# Shaping a nanobody against a Streptomyces carrier domain

The target was a carrier domain-containing protein from an unclassified Streptomyces, and the sequence used may represent just one domain of it. The site was a mostly helical surface, formed by stretches near the beginning, middle and end of the chain, along with a few loop residues.

Target sequence: MTCESPVTSALTTVLTEKFEVDPAAVHPDATLESLDLDSLALAELALALQEELGVKVEESEATKHTTVAGLTAALSAKCAAAGAR

Starting nanobody: EVQLVESGGRLVRTGGSLRLSCAASGYTSSLGIMGWFRQAPGKEREVVAAILLLSGFAWYADSVKGRFTISRDNAKNTVYLQMNSLKPEDTAVYYCARRAPGGDDYFSEESYAYWGQGTQVTVSS

Co-folded model of the target and the binder:
């Protein structure tokens, strides 16, 4: 089992519920900048994802140029090392 | 500080159903991971199921997939384990647990910092 499903679920829910991002705007090619997340919001996003998923989220992984798909892939790789196959 | 209290464990027949509850008190958050673990006599404790509290995404051990369902009610700070089609090998003490923030592993019991006292489930033939 990969970690992609729990990561996708967490990212989508945090963006829509914590940051009030329109669910229709959350598509794989969307950059975090295109979701109107400024640098403070990006830092808060990383912390919320870290809390929800229980994995460390580096600032370099959630930048304004990062896409939703890119962030999903980066976070999924982190949890795969621990338990998912 | 979080306190977890399991309830609902009892004796049931093979093929029966049972629902466990885990009530959380103290500092609680709508974010994070809670899980159910079990320990049968003479065996190591193993993960049964886990849930992301905000999103509701659930994961299950292969041995219980299709028979057990984990769920949560964030308004009540409670997590449930619905157990159907119970087998004698499901006999164990069941624990709920809450994962520590910032850990590296969803599924390892070493990543869980807060544990309940356990509730005994016994499945008779």
């Amino acid at each position: 089992m990969t970690c992609e499903s729990p990561v996708t679920s967490a990212l989508t829910t945090v963006l829509t519920e914590k940051f009030e991002v329109d669910p229709a705007a959350v598509h794989p090619d969307a950059t975090l900048e295109s979701l109107d997340l400024d640098s403070l919001a990006l830092a808060e996003l990383a912390l919320a994802l870290q809390e929800e998923l229980g994995v460390k989220v580096e600032e370099s992984e959630a930048t304004k140029h990062t896409t939703v798909a890119g962030l999903t892939a980066a976070l999924s790789a982190k949890c795969a090392a621990a338990g998912a196959r | 500080e979080v306190q977890l209290v399991e309830s609902g464990g009892r004796l049931v027949r093979t093929g029966g159903s049972l629902r466990l509850s885990c009530a959380a008190s103290g500092y609680t958050s709508s974010l994070g991971i809670m899980g159910w673990f079990r320990q049968a006599p003479g065996k190591e404790r193993e993960v049964v199921a886990a849930i992301l509290l905000l999103s509701g995404f659930a994961w299950y051990a292969d041995s219980v997939k299709g028979r057990f369902t984990i769920s949560r009610d964030n308004a009540k700070n409670t997590v449930y384990l619905q157990m159907n089609s119970l087998k004698p090998e499901d006999t164990a003490v069941y624990y709920c647990a809450r994962r520590a923030p910032g850990g590296d592993d969803y599924f390892s019991e070493e990543s869980y910092a807060y544990w309940g006292q356990g509730t005994q489930v016994t499945v008779s033939s």

All structures and binding effects described here were computed, and none has been checked by experiment. Residues are numbered sequentially along each chain, without an antibody numbering scheme. Each variant was compared with the parent sequence, the best design up to that point, and all mutations were in the nanobody.

At the start, all three binding loops met the target. CDR1 lay against target E51, E52 and L53, while CDR2 covered the helix running from target S5 through V14 and also hydrogen-bonded to target E52. CDR3 engaged the backbone of target G54 and reached target M1, L53 and C79.

## CDR2 at the start of the first helix

The mutation F57V replaced a CDR2 phenylalanine that rested on target S5, P6 and S9. The variant was predicted to bind more weakly, and F57 stayed. The nanobody could no longer be placed reliably, so the valine's contacts were unknown. Aromatic rings often stack well against proline, and a short, branched valine probably could not cover the same surface.

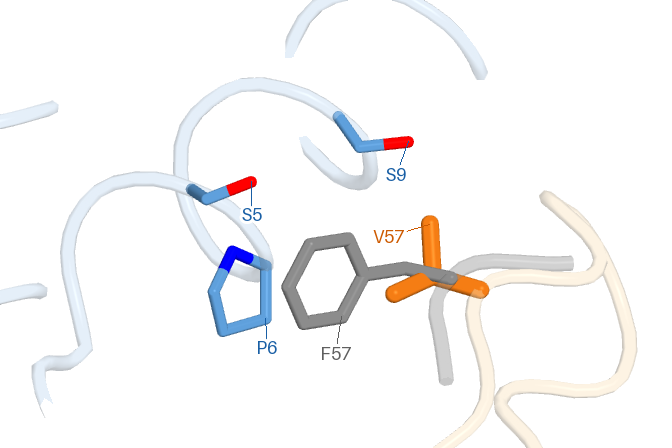
F57V is shown beside target S5, P6 and S9, with the old side chain gray, the new one orange and target residues blue. The close-ups each come from a single predicted structure, whose polar contacts are dashed; only those that persist from model to model count as bonds in the text.

## CDR3 and the patch around target L53 and C79

In CDR3, D105W was combined with F107Y. D105 had only grazed target G54, A82 and G83, while F107 lay against target M1. Predicted binding was essentially unchanged, and neither mutation was kept. W105 reached target P6, L53, V55 and C79, and Y107 remained on target M1. The added contacts did not explain the flat result, although the two mutations may have offset each other.

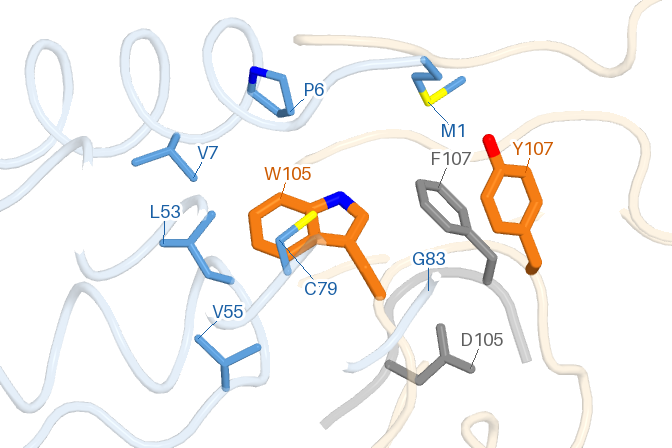
D105W and F107Y appear with target residues including M1, P6, L53, V55 and C79.

D105L changed the same loosely engaged aspartate, near target G54, A82 and G83, with no accompanying mutation. This variant was predicted to bind more tightly and became the parent sequence. L105 settled against target L53, V55 and C79, and the neighboring binder residue Y106 gained contact with target A82. Burying an aspartate without a polar partner is costly because its charge must give up water, so leucine was probably a better match for this nonpolar patch.

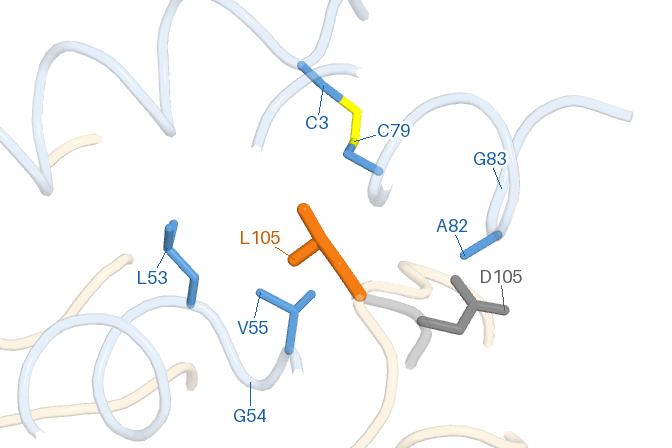
D105L is shown among target residues including L53, G54, V55, C79 and A82.

## The surface around target M1 and P6

L52I and F107Y were then made together. Binder L52, in CDR2, touched target P6 and L53, and F107 still met target M1. The pair was expected to give a much weaker binder and was dropped. Modeling gave no trustworthy arrangement of the complex. Both mutations were chemically modest, one moving a methyl branch and the other adding a hydroxyl, and this variant alone could not divide the blame.

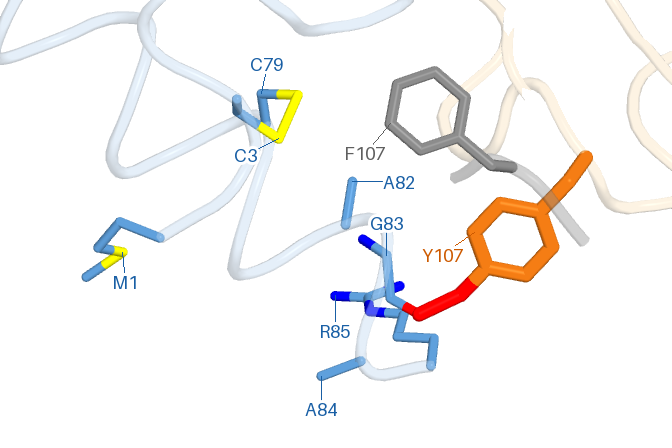
The F107Y mutation of the L52I and F107Y pair is shown with target residues including M1, C3, C79 and A82.

F57R put arginine in place of the ring covering target S5, P6 and S9. The nanobody was predicted to bind far more weakly, so F57 was retained. Its position on the target became uncertain. Taken with F57V, the result suggested that this spot favored a broad, uncharged face, which neither a small aliphatic group nor a flexible, charged chain supplied.

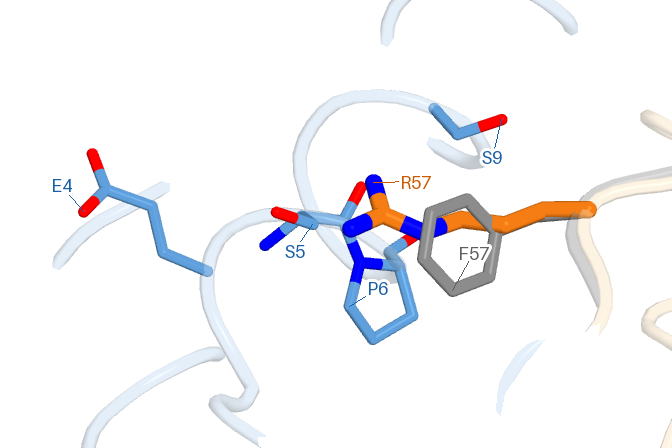
F57R, with the variant laid onto the parent's pose, appears beside target E4, S5, P6 and S9.

F107Y was next made alone, adding a hydroxyl to the ring beside target M1. The result was expected to be a weaker binder, and the parent sequence stood. With no dependable model of the contacts, a cost for accommodating the hydroxyl remained only a possibility. The loss was smaller than for the pair with L52I, suggesting that the isoleucine had done harm of its own.

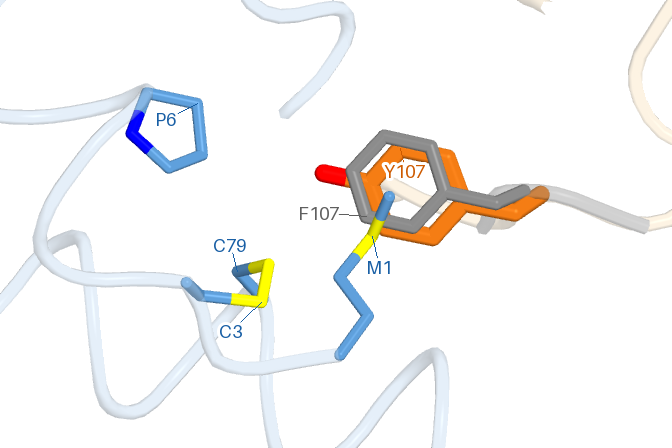
F107Y is shown with target M1, C3, P6 and C79.

## Around target G54 and along the first helix

R99Y replaced a CDR3 arginine that hydrogen-bonded to the backbone of target G54. This variant was predicted to bind much more weakly and was set aside. No binding geometry emerged with confidence. Losing the hydrogen bond may have mattered in this particular parent, but there were no new contacts against which to check that idea.

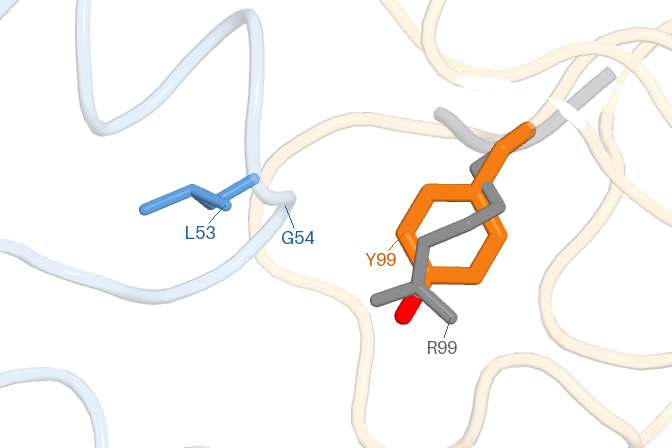
R99Y appears next to target L53 and G54.

Another variant joined L54F in CDR2 with G102Y in CDR3. Binder L54 lay on target T13, V14 and K18, with its backbone hydrogen-bonded to target E52, while G102 only brushed target Q50 and G54. The combination was predicted to bind far more tightly, and both mutations entered the parent sequence.

F54 preserved the leucine's contacts and extended to target E17, Y102 met target Q50 and K56, and binder S55 gained a hydrogen bond to target E52. Either ring could plausibly have helped by covering more surface, and this comparison could not separate them.

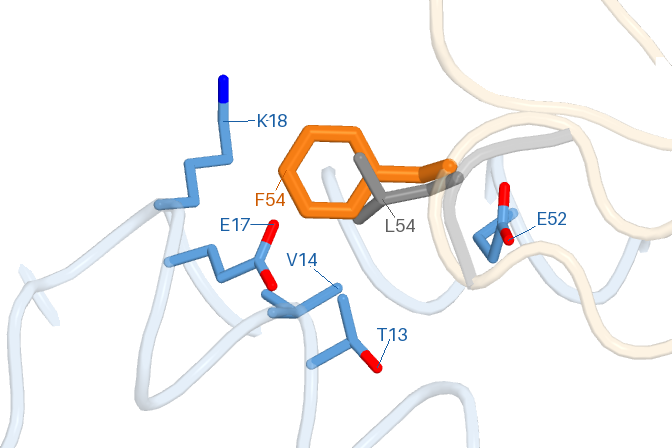
The L54F mutation of the pair is shown against target T13, V14, E17, K18 and E52.

## Aromatic side chains in CDR3 and CDR2

F107Y was made in this new background, where F107 still contacted target M1. The variant was expected to bind about as well as its parent and was not adopted. Y107 had left target M1 and made only glancing contact with target G83. The earlier penalty thus seemed to depend on the surrounding sequence, though tyrosine offered no predicted advantage in either setting.

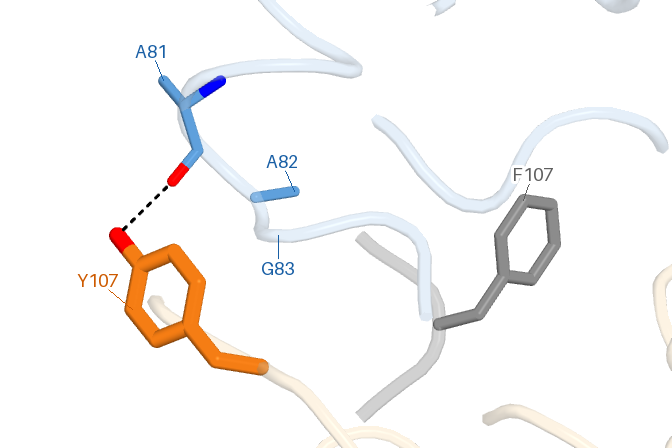
F107Y, with the old binder laid onto the new pose, appears near target A81, A82 and G83.

Y102G removed the ring lying on target Q50 and K56 while leaving binder F54 in place. Predicted binding hardly moved, and the parent sequence kept Y102. The restored glycine merely skimmed target G54. The tyrosine's contacts therefore appeared dispensable, a reminder that a side chain can touch the target without adding much to the interaction.

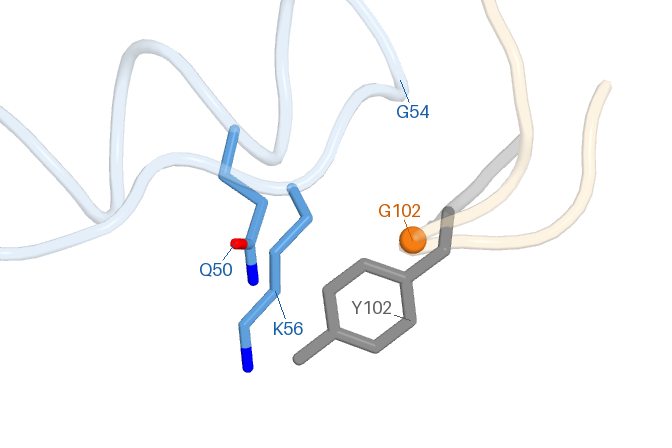
Y102G is shown with target Q50, G54 and K56.

F54L undid the other half of the pair, replacing the ring that spanned target T13, V14, E17 and K18. This reversion was expected to be a far weaker binder, so F54 stayed. Leucine kept the backbone hydrogen bond to target E52 but fell short of target E17, and binder S55 lost its added bond to target E52.

Together, the reversions pointed to L54F as the source of the earlier gain. The larger ring probably covered the helix more fully, since even glutamate and lysine offer nonpolar carbon along their side chains, and it may also have helped position binder S55.

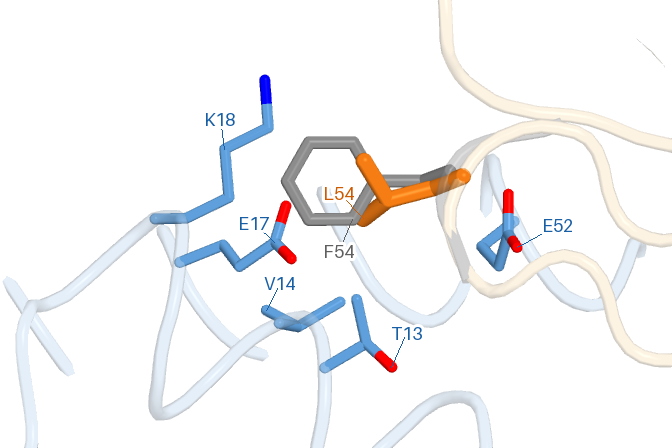
F54L appears against target T13, V14, E17, K18 and E52.

## CDR3 against the backbone of target L53 and G54

R99Y was introduced into the parent that now carried F54 and Y102. Here R99 both leaned on target G54 and hydrogen-bonded to its backbone. The variant was predicted to bind more tightly and became the parent sequence.

Y99 stayed against target G54 without the hydrogen bond, and binder G103 lost its own backbone bond to that residue. In exchange, binder Y106 bonded to the backbone of target L53, L105 touched target A82, and W59 touched target P6. The same mutation had been strongly unfavorable before, so neither residue was inherently better at this position. Perhaps a better-seated CDR2 allowed CDR3 to give up its old bonds and settle differently.

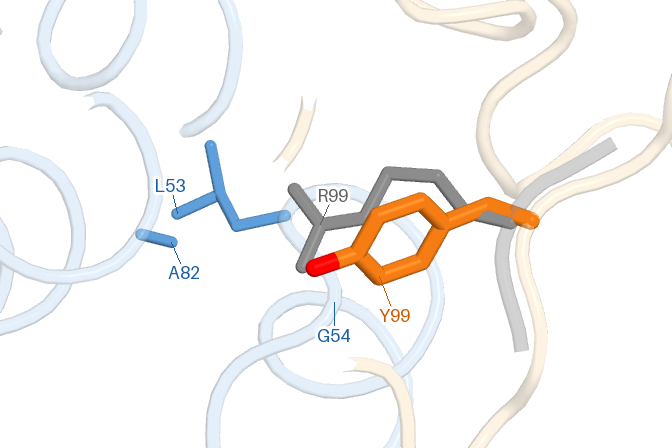
R99Y is shown with target L53, G54 and A82.

## Aliphatic side chains beside target E52 and L53

L52K placed a lysine where binder L52 touched target P6 and E52. The variant was predicted to bind far more weakly and was discarded. It yielded no reliable placement on the target. A nearby glutamate might seem to invite a salt bridge, but target E52 already had hydrogen-bond partners in CDR1 and CDR2, and lysine probably brought charge into a space better suited to a nonpolar group.

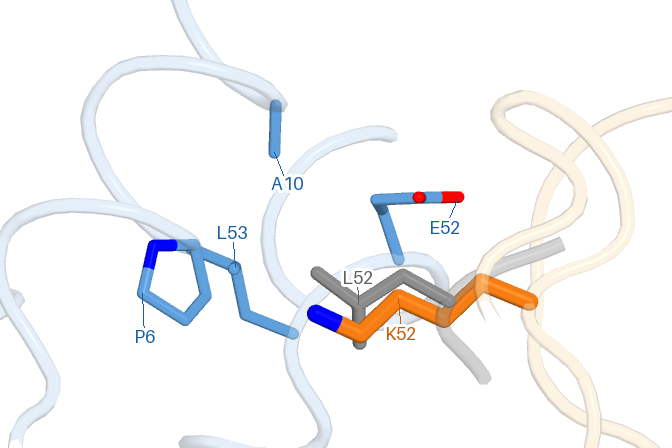
L52K appears among target P6, A10, E52 and L53.

L52I exchanged that same leucine, between target P6 and E52, for its isomer. This too was expected to be a much weaker binder, and L52 remained. The modeled complex was again too uncertain to read. Isoleucine is similarly hydrophobic but branches closer to the backbone, so the position appeared to need leucine's shape as well as its nonpolar character. That reading also fitted the earlier pairing of L52I with F107Y.

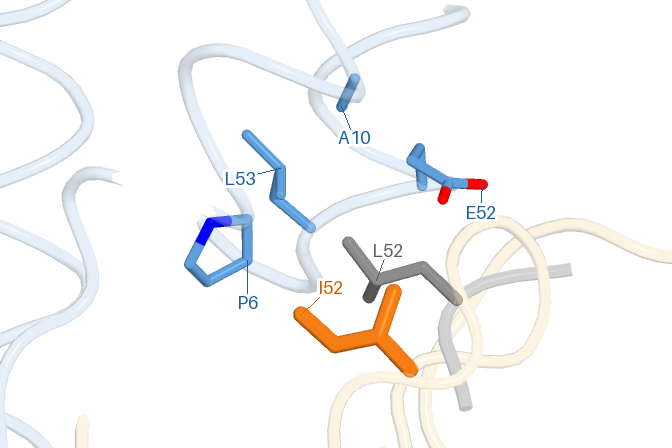
L52I is shown with target P6, A10, E52 and L53.

In CDR1, I33V trimmed one carbon from a side chain resting on target L53. The shortened variant was predicted to bind more weakly and was not kept. V33 made only faint contact with target E52 and L53. Binder L52 picked up contact with target L53, while F54 lost its contact with target K18. The extra carbon probably filled a space that small shifts elsewhere could not make up for.

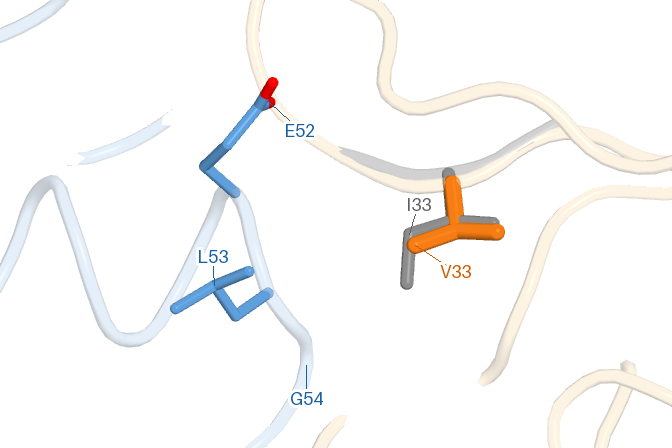
I33V appears beside target E52, L53 and G54.

## The N-terminal and C-terminal helices

F54M was paired with Y106N. Binder F54 covered target T13, V14, E17 and K18. Y106 lay against target C79, A82 and G83, hydrogen-bonded to the backbone of target L53, and shared a backbone-to-backbone bond with target A82. The variant was expected to be a far weaker binder, and the parent sequence was retained.

M54 reached the same target residues as phenylalanine and kept the backbone bond to target E52, whereas N106 held no consistent contact. Binder S55 also lost its hydrogen bond to target S9, and W59 drew away from target P6. Losing the tyrosine was the more visible explanation, but neither mutation was made alone, and methionine may have contributed.

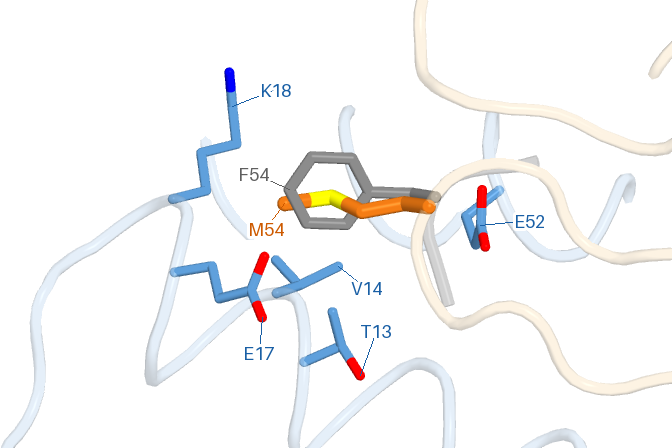
The F54M mutation of the pair is shown against target T13, V14, E17, K18 and E52.

## The interface as a whole

The best design overall carried L54F, R99Y, G102Y and D105L: EVQLVESGGRLVRTGGSLRLSCAASGYTSSLGIMGWFRQAPGKEREVVAAILLFSGFAWYADSVKGRFTISRDNAKNTVYLQMNSLKPEDTAVYYCARYAPYGDLYFSEESYAYWGQGTQVTVSS

It was predicted to bind far more tightly than the starting nanobody, although confidence in its modeled interface was only moderate. Some contacts had shifted along the way: L105 now lay against target A82 and R85, and Y102 was no longer among the clear contacts.

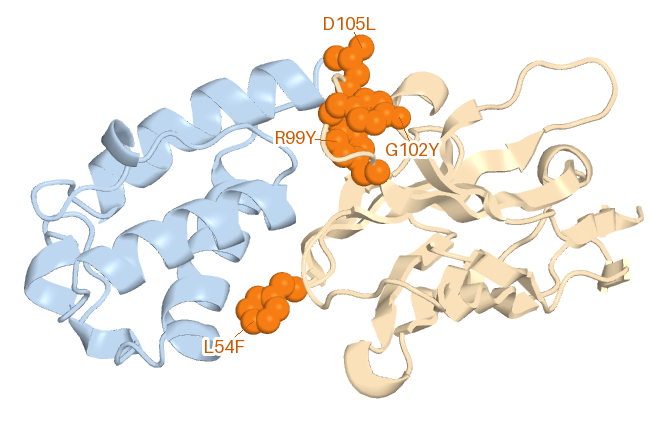
The whole final complex is shown with the target pale blue, the binder pale orange and the side chains that differ from the start as orange spheres.

The predictions favored a binder that surrounded its hydrogen bonds to target E52, made by G32, F54 and S55, with well-fitted nonpolar side chains. In CDR2, that meant phenylalanine at 54 across target T13, V14, E17 and K18, phenylalanine at 57 over target P6, and leucine at 52. In CDR1, isoleucine at 33 supplied the reach to target L53. In CDR3, they favored leucine over aspartate at 105, and tyrosine at 99 only once F54 and Y102 were present. Y106 looked worth preserving, though its role was never isolated, while position 102 accepted glycine or tyrosine.

The predictions argued against a positive charge at binder position 52 or 57, isoleucine at 52, and smaller side chains at 33, 54 or 57. Tyrosine at 107 was neutral at best, so they gave no reason to replace the phenylalanine beside target M1.